A tryptophan projected from a helix at one side of the binding site on this STAS domain-containing protein from Gammaproteobacteria. Beyond it lay a surface of alanines and leucines, bordered by phenylalanines and charged residues. The binder was a helical minibinder of 64 residues.

Target sequence: MGAAPGETNLPRAKIERQDTRTYGVHGAMTFDSVTDLWRQSMDMFSGETVLQIDLAQVTHTDSAGLALLVEWMREASRQGARIDFLHLPAQMLALAEAANFEQALAGKRGLATS

Starting binder sequence: PTEAEMLKAEAEELIKQIKKYLKDEAELKRARKGLRLPAKKDVESLRIYVRILRIVLIIVKNAN

Computed backbone of the complex, before any changes:
């Protein structure tokens, strides 16, 4: 049998700066992680006018993960910053379509969407 | 009631409503830690949590 979900040896979900304007999200973007990811994300909004969020290393997502993206878009808008999402996971696109959020994402997707 | 108490009550109601729309047992299992009130009581953490839950409820309702 494979490993059970939530094993303590798995890395915590995290945000890492990849370059000046790009941050990578690693791990699960789910109910278990979104509050912590939100707290980690505060540095992203402290002076950037263009912000890219790379989701290529997101391993799993759910409705809470999509809610985090929506909240990041709202926060960027409040601060007058642009935000783009790179490598948006197919599961998240499917959730956005099911929830009628695909138009909200249309202007925020980068060219490298998988 | 204090803002913190009001936010906690709203979070509890949002969690209850969200669970009504989460029909996938695997999703419920994965969500169980995040669908609990935060251990910290500060108002800002509660505001963030409630803001995320409000969006989650919209998402799960629209997906049905």
């Amino acid at each position: 049998m494979g490993a059970a979900p939530g094993e303590t040896n798995l890395p915590r979900a995290k945000i890492e700066r990849q370059d000046t304007r790009t941050y990578g999200v690693h791990g699960a973007m789910t109910f278990d992680s979104v509050t912590d990811l939100w707290r980690q994300s505060m540095d992203m909004f402290s002076g950037e006018t263009v912000l890219q969020i790379d989701l290529a290393q997101v391993t799993h997502t759910d409705s809470a993960g999509l809610a985090l993206l929506v909240e990041w878009m709202r926060e960027a808008s409040r601060q007058g910053a642009r935000i783009d999402f790179l490598h948006l996971p197919a599961q998240m696109l499917a959730l956005a379509e099911a929830a009628n959020f695909e138009q909200a994402l249309a202007g925020k997707r980068g060219l490298a969407t998988s | 009631p204090t803002e913190a108490e009001m936010l906690k009550a709203e979070a509890e109601e949002l969690i209850k409503q969200i669970k009504k729309y989460l029909k996938d047992e695997a999703e419920l299992k994965r969500a169980r830690k995040g669908l609990r009130l935060p251990a910290k009581k500060d108002v800002e953490s509660l505001r963030i949590y409630v803001r995320i839950l409000r969006i989650v409820l919209i998402i799960v309702k629209n997906a049905n």

All structures, and every verdict on whether binding rose, fell or stayed level, came from computation rather than measurement. Each variant was built on the best design so far, called the reference, which at first was the starting binder. Substitutions always refer to the binder.

Judged against the reference, Glu27Arg conferred no appreciable change in predicted binding. Glu27, in the binder's second helix, had lain against the target's Asp62, close to a like charge. Arginine might have paired with that aspartate, but it made no lasting contact with the target, and it was not kept.

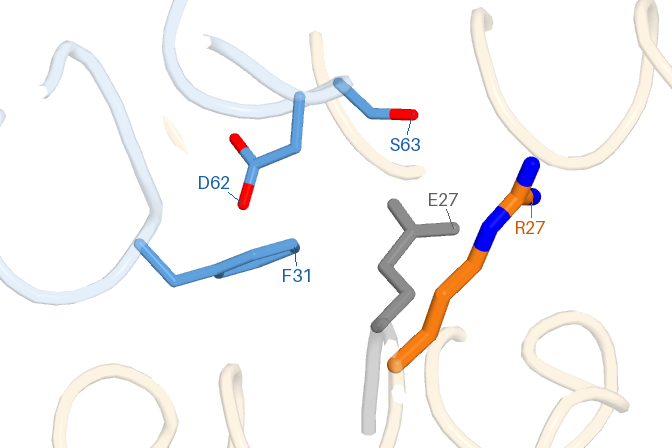
Glu27Arg beside target Phe31, Asp62 and Ser63, with the old side chain gray, the new one orange and target residues blue. The close-ups each come from a single predicted structure, whose polar contacts are dashed; the discussion ignores those that don't recur across predictions.

With Ala63Ile present, the binder's hold was expected to stay about the same. At the end of the third helix, alanine had touched target Ala98, and isoleucine reached Ala99 as well. Binder Arg30 gained a salt bridge to target Asp62, while binder Gly34 lost its backbone hydrogen bond to target Asp32. The reference stood.

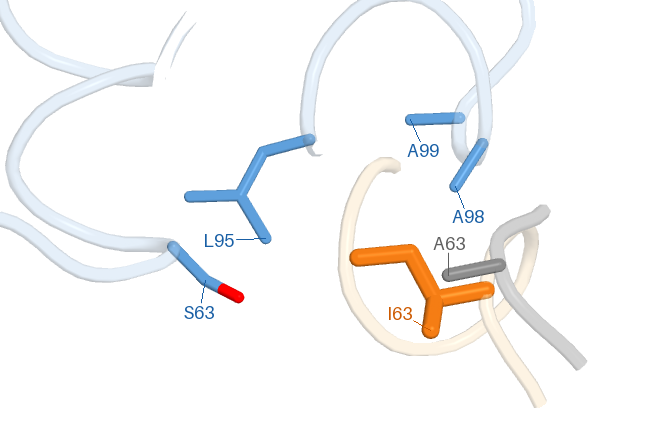
Ala63Ile with target Ser63, Leu95, Ala98 and Ala99.

Carrying Arg30Lys and Ile59Ala, the binder was predicted to attach far less firmly. Arg30 had only grazed target Asp32 and His60, whereas Ile59, in the third helix, had nestled among target Ser63, Leu66, Ala67, Ala99 and Phe101. The variant could not be placed reliably on the target. Shrinking Ile59 seemed the likelier cause, though the pair could not settle that.

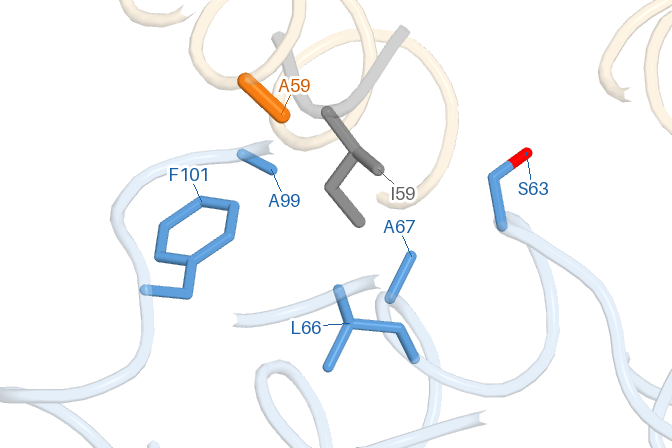
Ile59Ala with target Ser63, Leu66, Ala67, Ala99 and Phe101.

Glu27Lys with Ala63Gly conferred diminished predicted binding. Lysine gave up the glutamate's contact with target Asp62, and glycine only brushed target Ala98 and Ala99. Glycine lacks a side chain and tends to fray helices, which may have mattered, but neither substitution was tested alone.

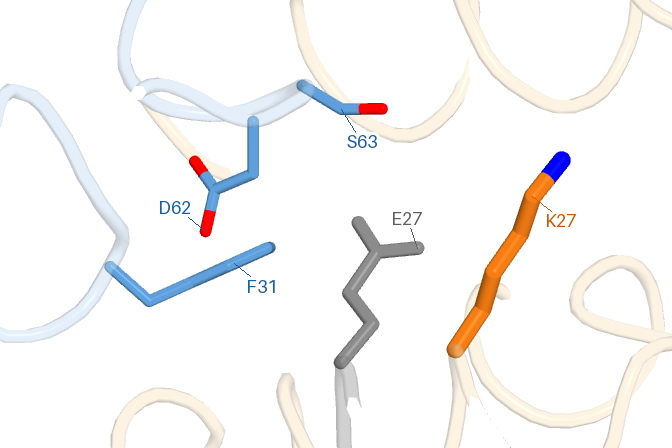
Glu27Lys with target Phe31, Asp62 and Ser63.

With Ile48Asn in place, the modelled hold was essentially unchanged. Ile48, early in the third helix, had rested against target Trp38. Asparagine kept that contact and added a hydrogen bond to the tryptophan, although the bond from binder Gly34 to target Asp32 disappeared. The position evidently tolerated a polar group without profiting from it, so Ile48 stayed.

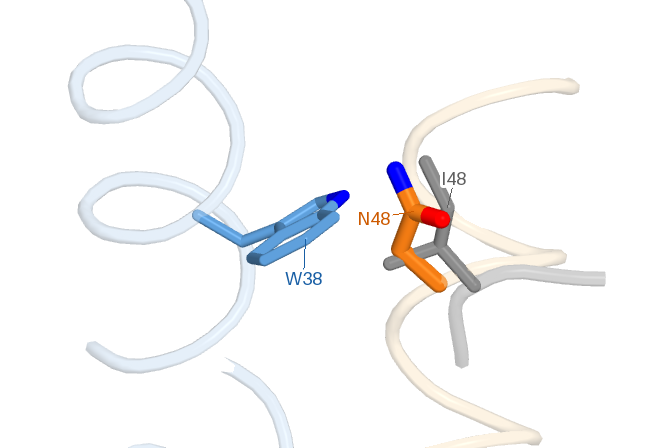
Ile48Asn beside target Trp38.

Carrying Ile59Val, the binder was expected to attach less firmly. Valine, one methyl group smaller, retained target Ser63, Leu66, Ala99 and Phe101 but no longer reached Ala67. Elsewhere, binder Arg51 came close to the like charge of target Arg74, and the Gly34 hydrogen bond was lost. The result suggested that this hydrophobic pocket needed to be filled completely.

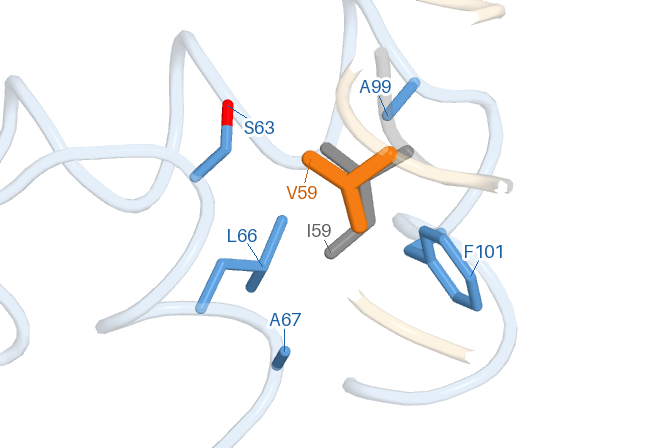
Ile59Val with target Ser63, Leu66, Ala67, Ala99 and Phe101.

Relative to the reference, Ile59Gly conferred greatly diminished predicted binding, and no trustworthy bound arrangement emerged. Glycine offered nothing to replace the isoleucine's contacts around target Leu66 and Phe101. An empty pocket, perhaps compounded by a more flexible helix, was the probable explanation.

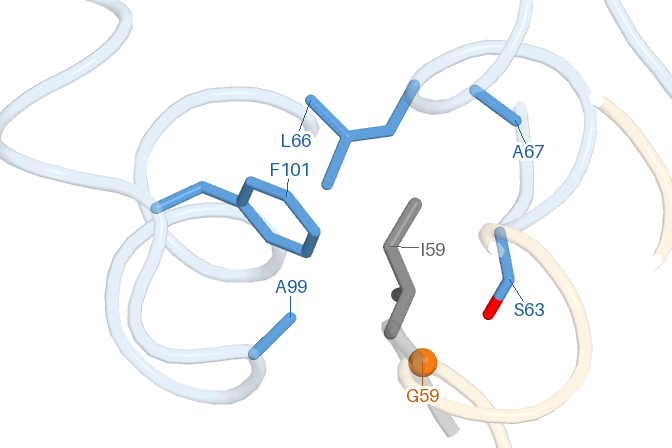
Ile59Gly with target Ser63, Leu66, Ala67, Ala99 and Phe101.

With Lys33Leu and Ile59Thr present, the hold was predicted to loosen. Lys33, in the second helix, had leaned on target Asp32, and leucine had no charge to offer that residue. Threonine presented a shorter side chain and a hydroxyl to the largely nonpolar pocket. Either could have hurt, and the complex was too uncertain for new contacts to be read.

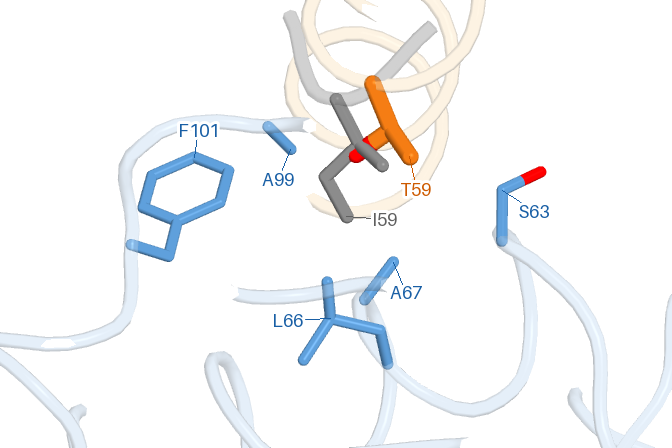
Ile59Thr with target Ser63, Leu66, Ala67, Ala99 and Phe101.

Carrying Val56Leu and Ile59Leu, the binder attached with about equal firmness in the model. Leu56 kept the valine's contacts with target Phe31, Ser63 and Ala64 and added Ala67. One helical turn along, Leu59 held target Leu66, Ala67 and Phe101 but let go of Ser63 and Ala99. A hydrophobic side chain of isoleucine's size thus appeared adequate, at least beside Leu56. Neither leucine was carried forward.

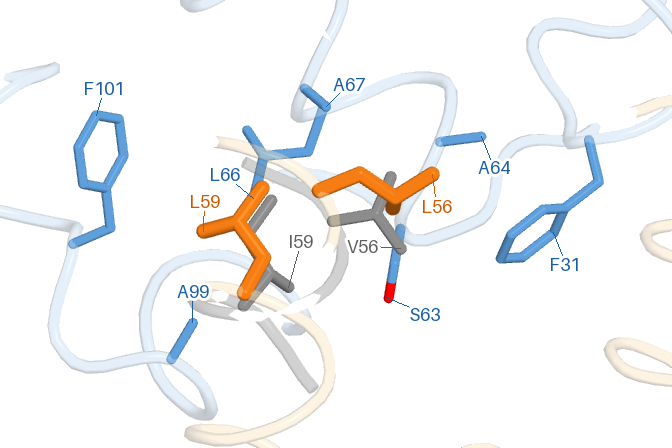
Val56Leu and Ile59Leu with target Phe31, Ser63, Ala64, Leu66, Ala67, Ala99 and Phe101.

Ala31Phe together with Val56Ile conferred much poorer predicted binding, leaving no dependable model of the complex. Binder Ala31 and Val56 had both touched the target's Phe31, from the second and third helices respectively. Enlarging both may have crowded the space that received this ring, though their separate effects were unknown.

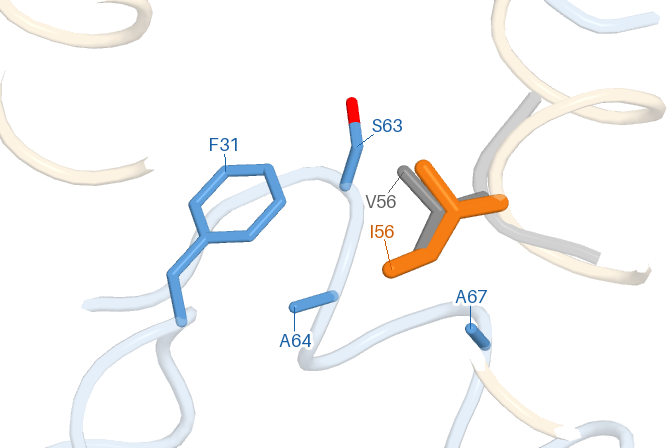
Val56Ile with target Phe31, Ser63, Ala64 and Ala67.

With Asn62Arg present, the hold was expected to remain as it was. Near the binder's C-terminus, asparagine had touched target Ala99 and hydrogen-bonded to its backbone, and arginine did the same. A backbone carbonyl can accept a bond from either side chain, which probably explained the tolerance. Asn62 was retained.

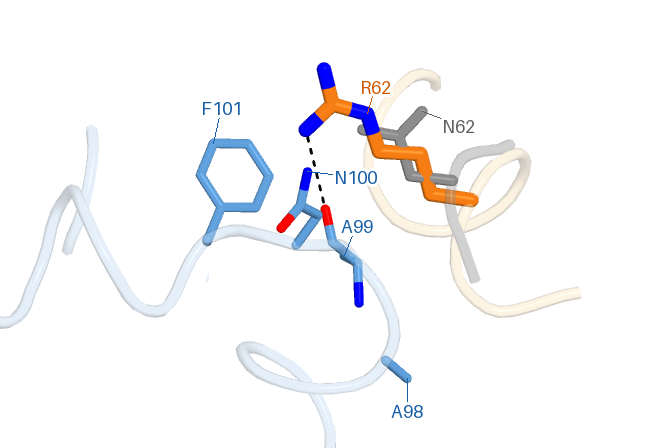
Asn62Arg with target Ala98, Ala99, Asn100 and Phe101.

Carrying Glu27Tyr, the binder was predicted to attach about as firmly as the reference. Tyrosine still lay against target Asp62, now without a like charge. Removing the apparent repulsion brought no benefit, so it had probably cost little, and the glutamate stayed.

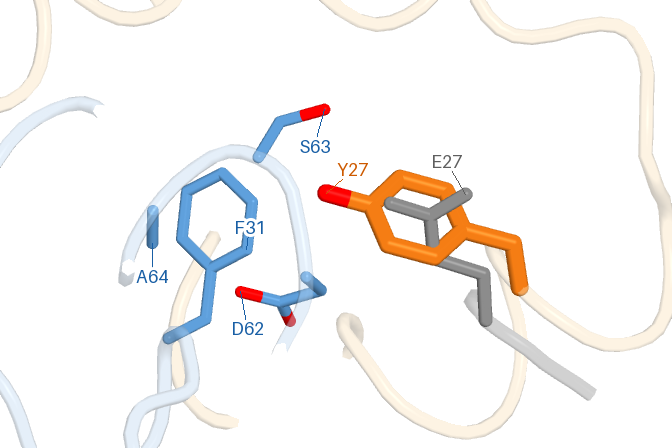
Glu27Tyr with target Phe31, Asp62, Ser63 and Ala64.

Ile59Ala alone conferred sharply diminished predicted binding, with no credible placement on the target. A methyl group presumably could not span the pocket from target Ala67 to Phe101 as isoleucine had. Since alanine favors helices, lost packing was a better explanation than lost helicity. This substitution was also sufficient to account for the earlier result with Arg30Lys.

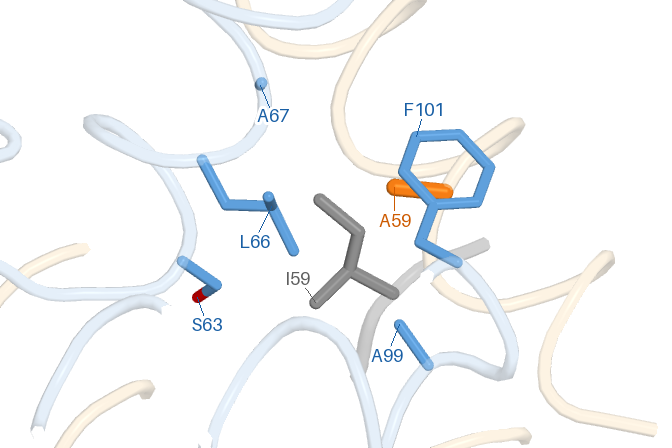
Ile59Ala with target Ser63, Leu66, Ala67, Ala99 and Phe101.

With Ile48Phe and Ala63Met present, the hold was predicted to tighten greatly. Where isoleucine had met only target Trp38, phenylalanine also reached Val34, Thr35, Leu68 and Glu71, its broad ring apparently suiting the hollow beside the tryptophan. Methionine extended the alanine's contact from target Ala98 to Ala99.

The second helix shifted its contacts too. Binder Arg30 met target Asp32 and formed a salt bridge with Asp62, and binder Glu27 touched target Phe31, while binder Gly34 and Leu35 lost their links to the target. The gain belonged to the pair of substitutions, and this variant became the reference.

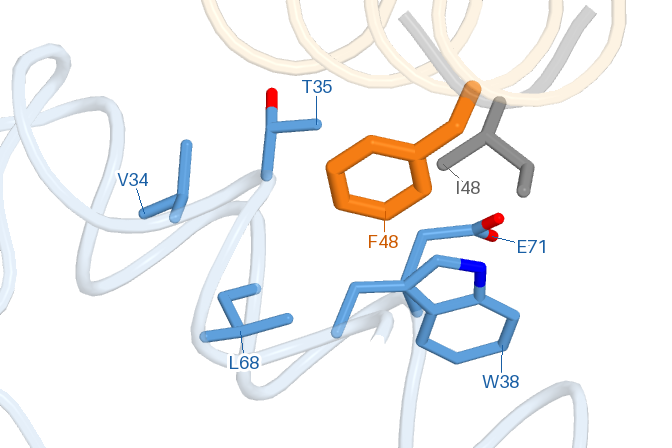
Ile48Phe with target Val34, Thr35, Trp38, Leu68 and Glu71.

Carrying Glu27Val, the binder was expected to attach far less firmly than this new reference. Here Glu27 had touched target Phe31 and Asp62 and hydrogen-bonded to both the backbone and side chain of Ser63. Valine made no stable contact. Binder Arg30 lost target Asp32 and Asp62, and binder Tyr49 left target Phe31, while the earlier Gly34 and Leu35 contacts returned. The binder seemed to have been reseated, so the cost might have extended beyond position 27.

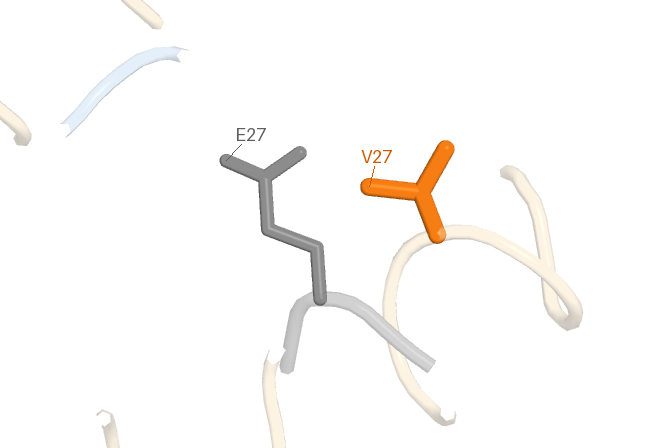
Glu27Val, with the old binder laid onto the new pose and no target residue near enough to draw.

Glu27Val combined with Leu53Ile conferred much weaker predicted binding than the reference. Valine again stood clear of the target, and Ile53, in the third helix, only skimmed target Phe31, against which leucine had rested. Arg30 again lost its partners, and binder Phe48 slipped off target Leu68. Since valine alone had caused a large drop, the isoleucine's own effect remained unclear.

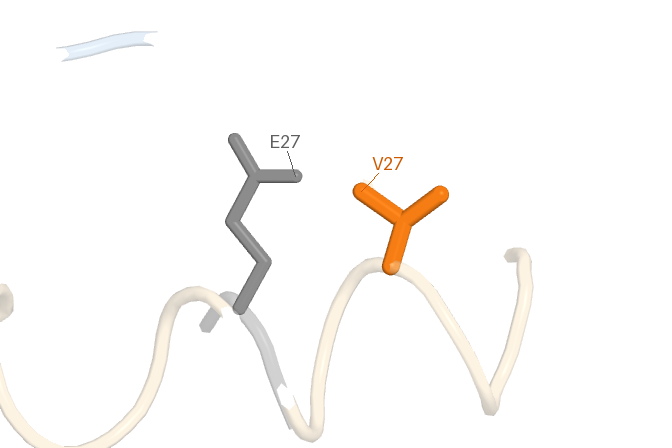
Glu27Val in the variant with Leu53Ile, with the old binder laid onto the new pose and no target residue close enough to show.

With Pro38Ala present, the modelled hold tightened. Binder Pro38, in the second helix, had made no persistent contact, and alanine merely grazed target Thr35. Nearby, however, binder Lys33 gained a salt bridge to target Asp32, and binder Leu37 settled against the same aspartate. Proline lacks the backbone NH needed for helical hydrogen bonding, so its removal may have let the helix present these neighbors better. This variant became the reference.

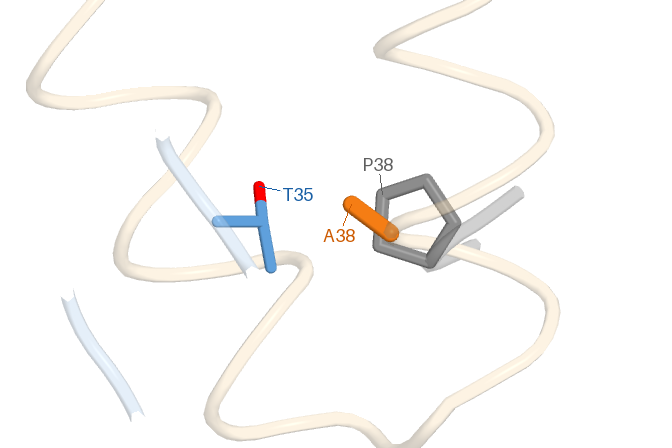
Pro38Ala near target Thr35.

Carrying Glu12Lys and Met63Ala, the binder was predicted to attach with much the same firmness. Position 12, in the first helix, made no sustained target contact with either charge. Met63 had by now reached target Leu95 as well as Ala98 and Ala99. Alanine kept the latter pair, and binder Ile59 took up Leu95. Methionine therefore looked dispensable, which pointed indirectly to Phe48 as the main source of the earlier gain. The reference was kept.

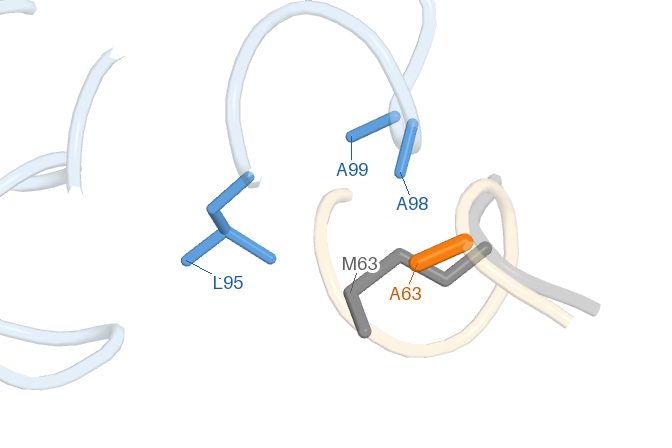
Met63Ala with target Leu95, Ala98 and Ala99.

Judged against the reference, Glu27Thr conferred no clear change in predicted binding. Threonine kept the contact with target Phe31 but gave up Asp62 and the hydrogen bonds to Ser63, so those bonds were not essential here. The contacts did not explain why it fared so differently from the similarly shaped valine, which had been tested before Pro38Ala was introduced. Glu27 remained.

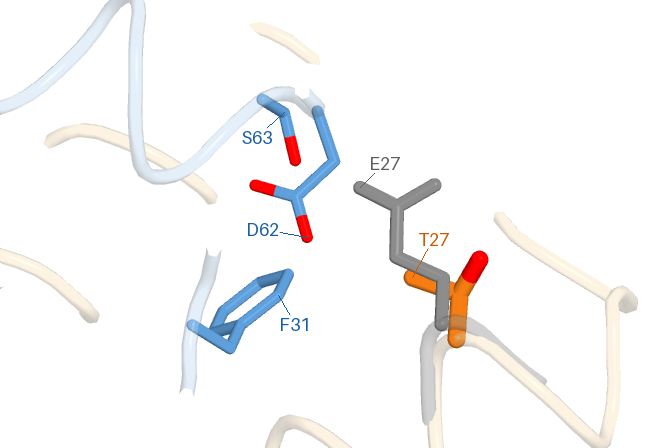
Glu27Thr with target Phe31, Asp62 and Ser63.

The best design overall carried Pro38Ala, Ile48Phe and Ala63Met. It was predicted to bind far better than the starting binder, through a confidently modelled interface.

Final binder sequence: PTEAEMLKAEAEELIKQIKKYLKDEAELKRARKGLRLAAKKDVESLRFYVRILRIVLIIVKNMN

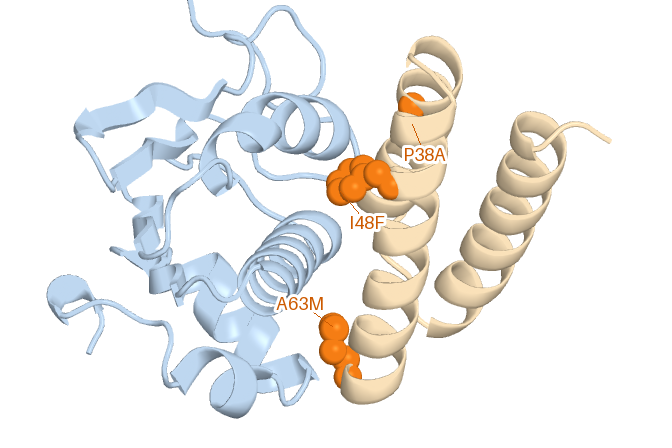
The final complex, with the target pale blue, the binder pale orange and side chains that differ from the start shown as orange spheres.

The predictions favored a binder whose third helix filled both hydrophobic ends of the site. They favored phenylalanine at binder position 48, beside target Trp38, and a full-sized aliphatic residue at 59, against target Leu66, Ala67 and Phe101. Isoleucine served there, as did leucine when paired with Leu56. Between these anchors, binder Ile52, Ile55 and Val56 covered the target's nonpolar surface, and binder Ala31, Tyr49, Leu53 and Val56 surrounded target Phe31.

At the rim, the favored design paired binder Arg30, Lys33, Asp42 and Arg51 with target Asp62, Asp32, Arg39 and Glu71 respectively, although these salt bridges were not tested in isolation. Binder position 38 did better with alanine than proline. Position 62 accepted either hydrogen-bond donor tried, and 63 accepted alanine or a larger nonpolar residue. Nothing tried at 27 improved on glutamate. The predictions argued against shrinking Ile59, enlarging binder positions 31 and 56 together, combining Lys27 with Gly63, and placing valine at 27.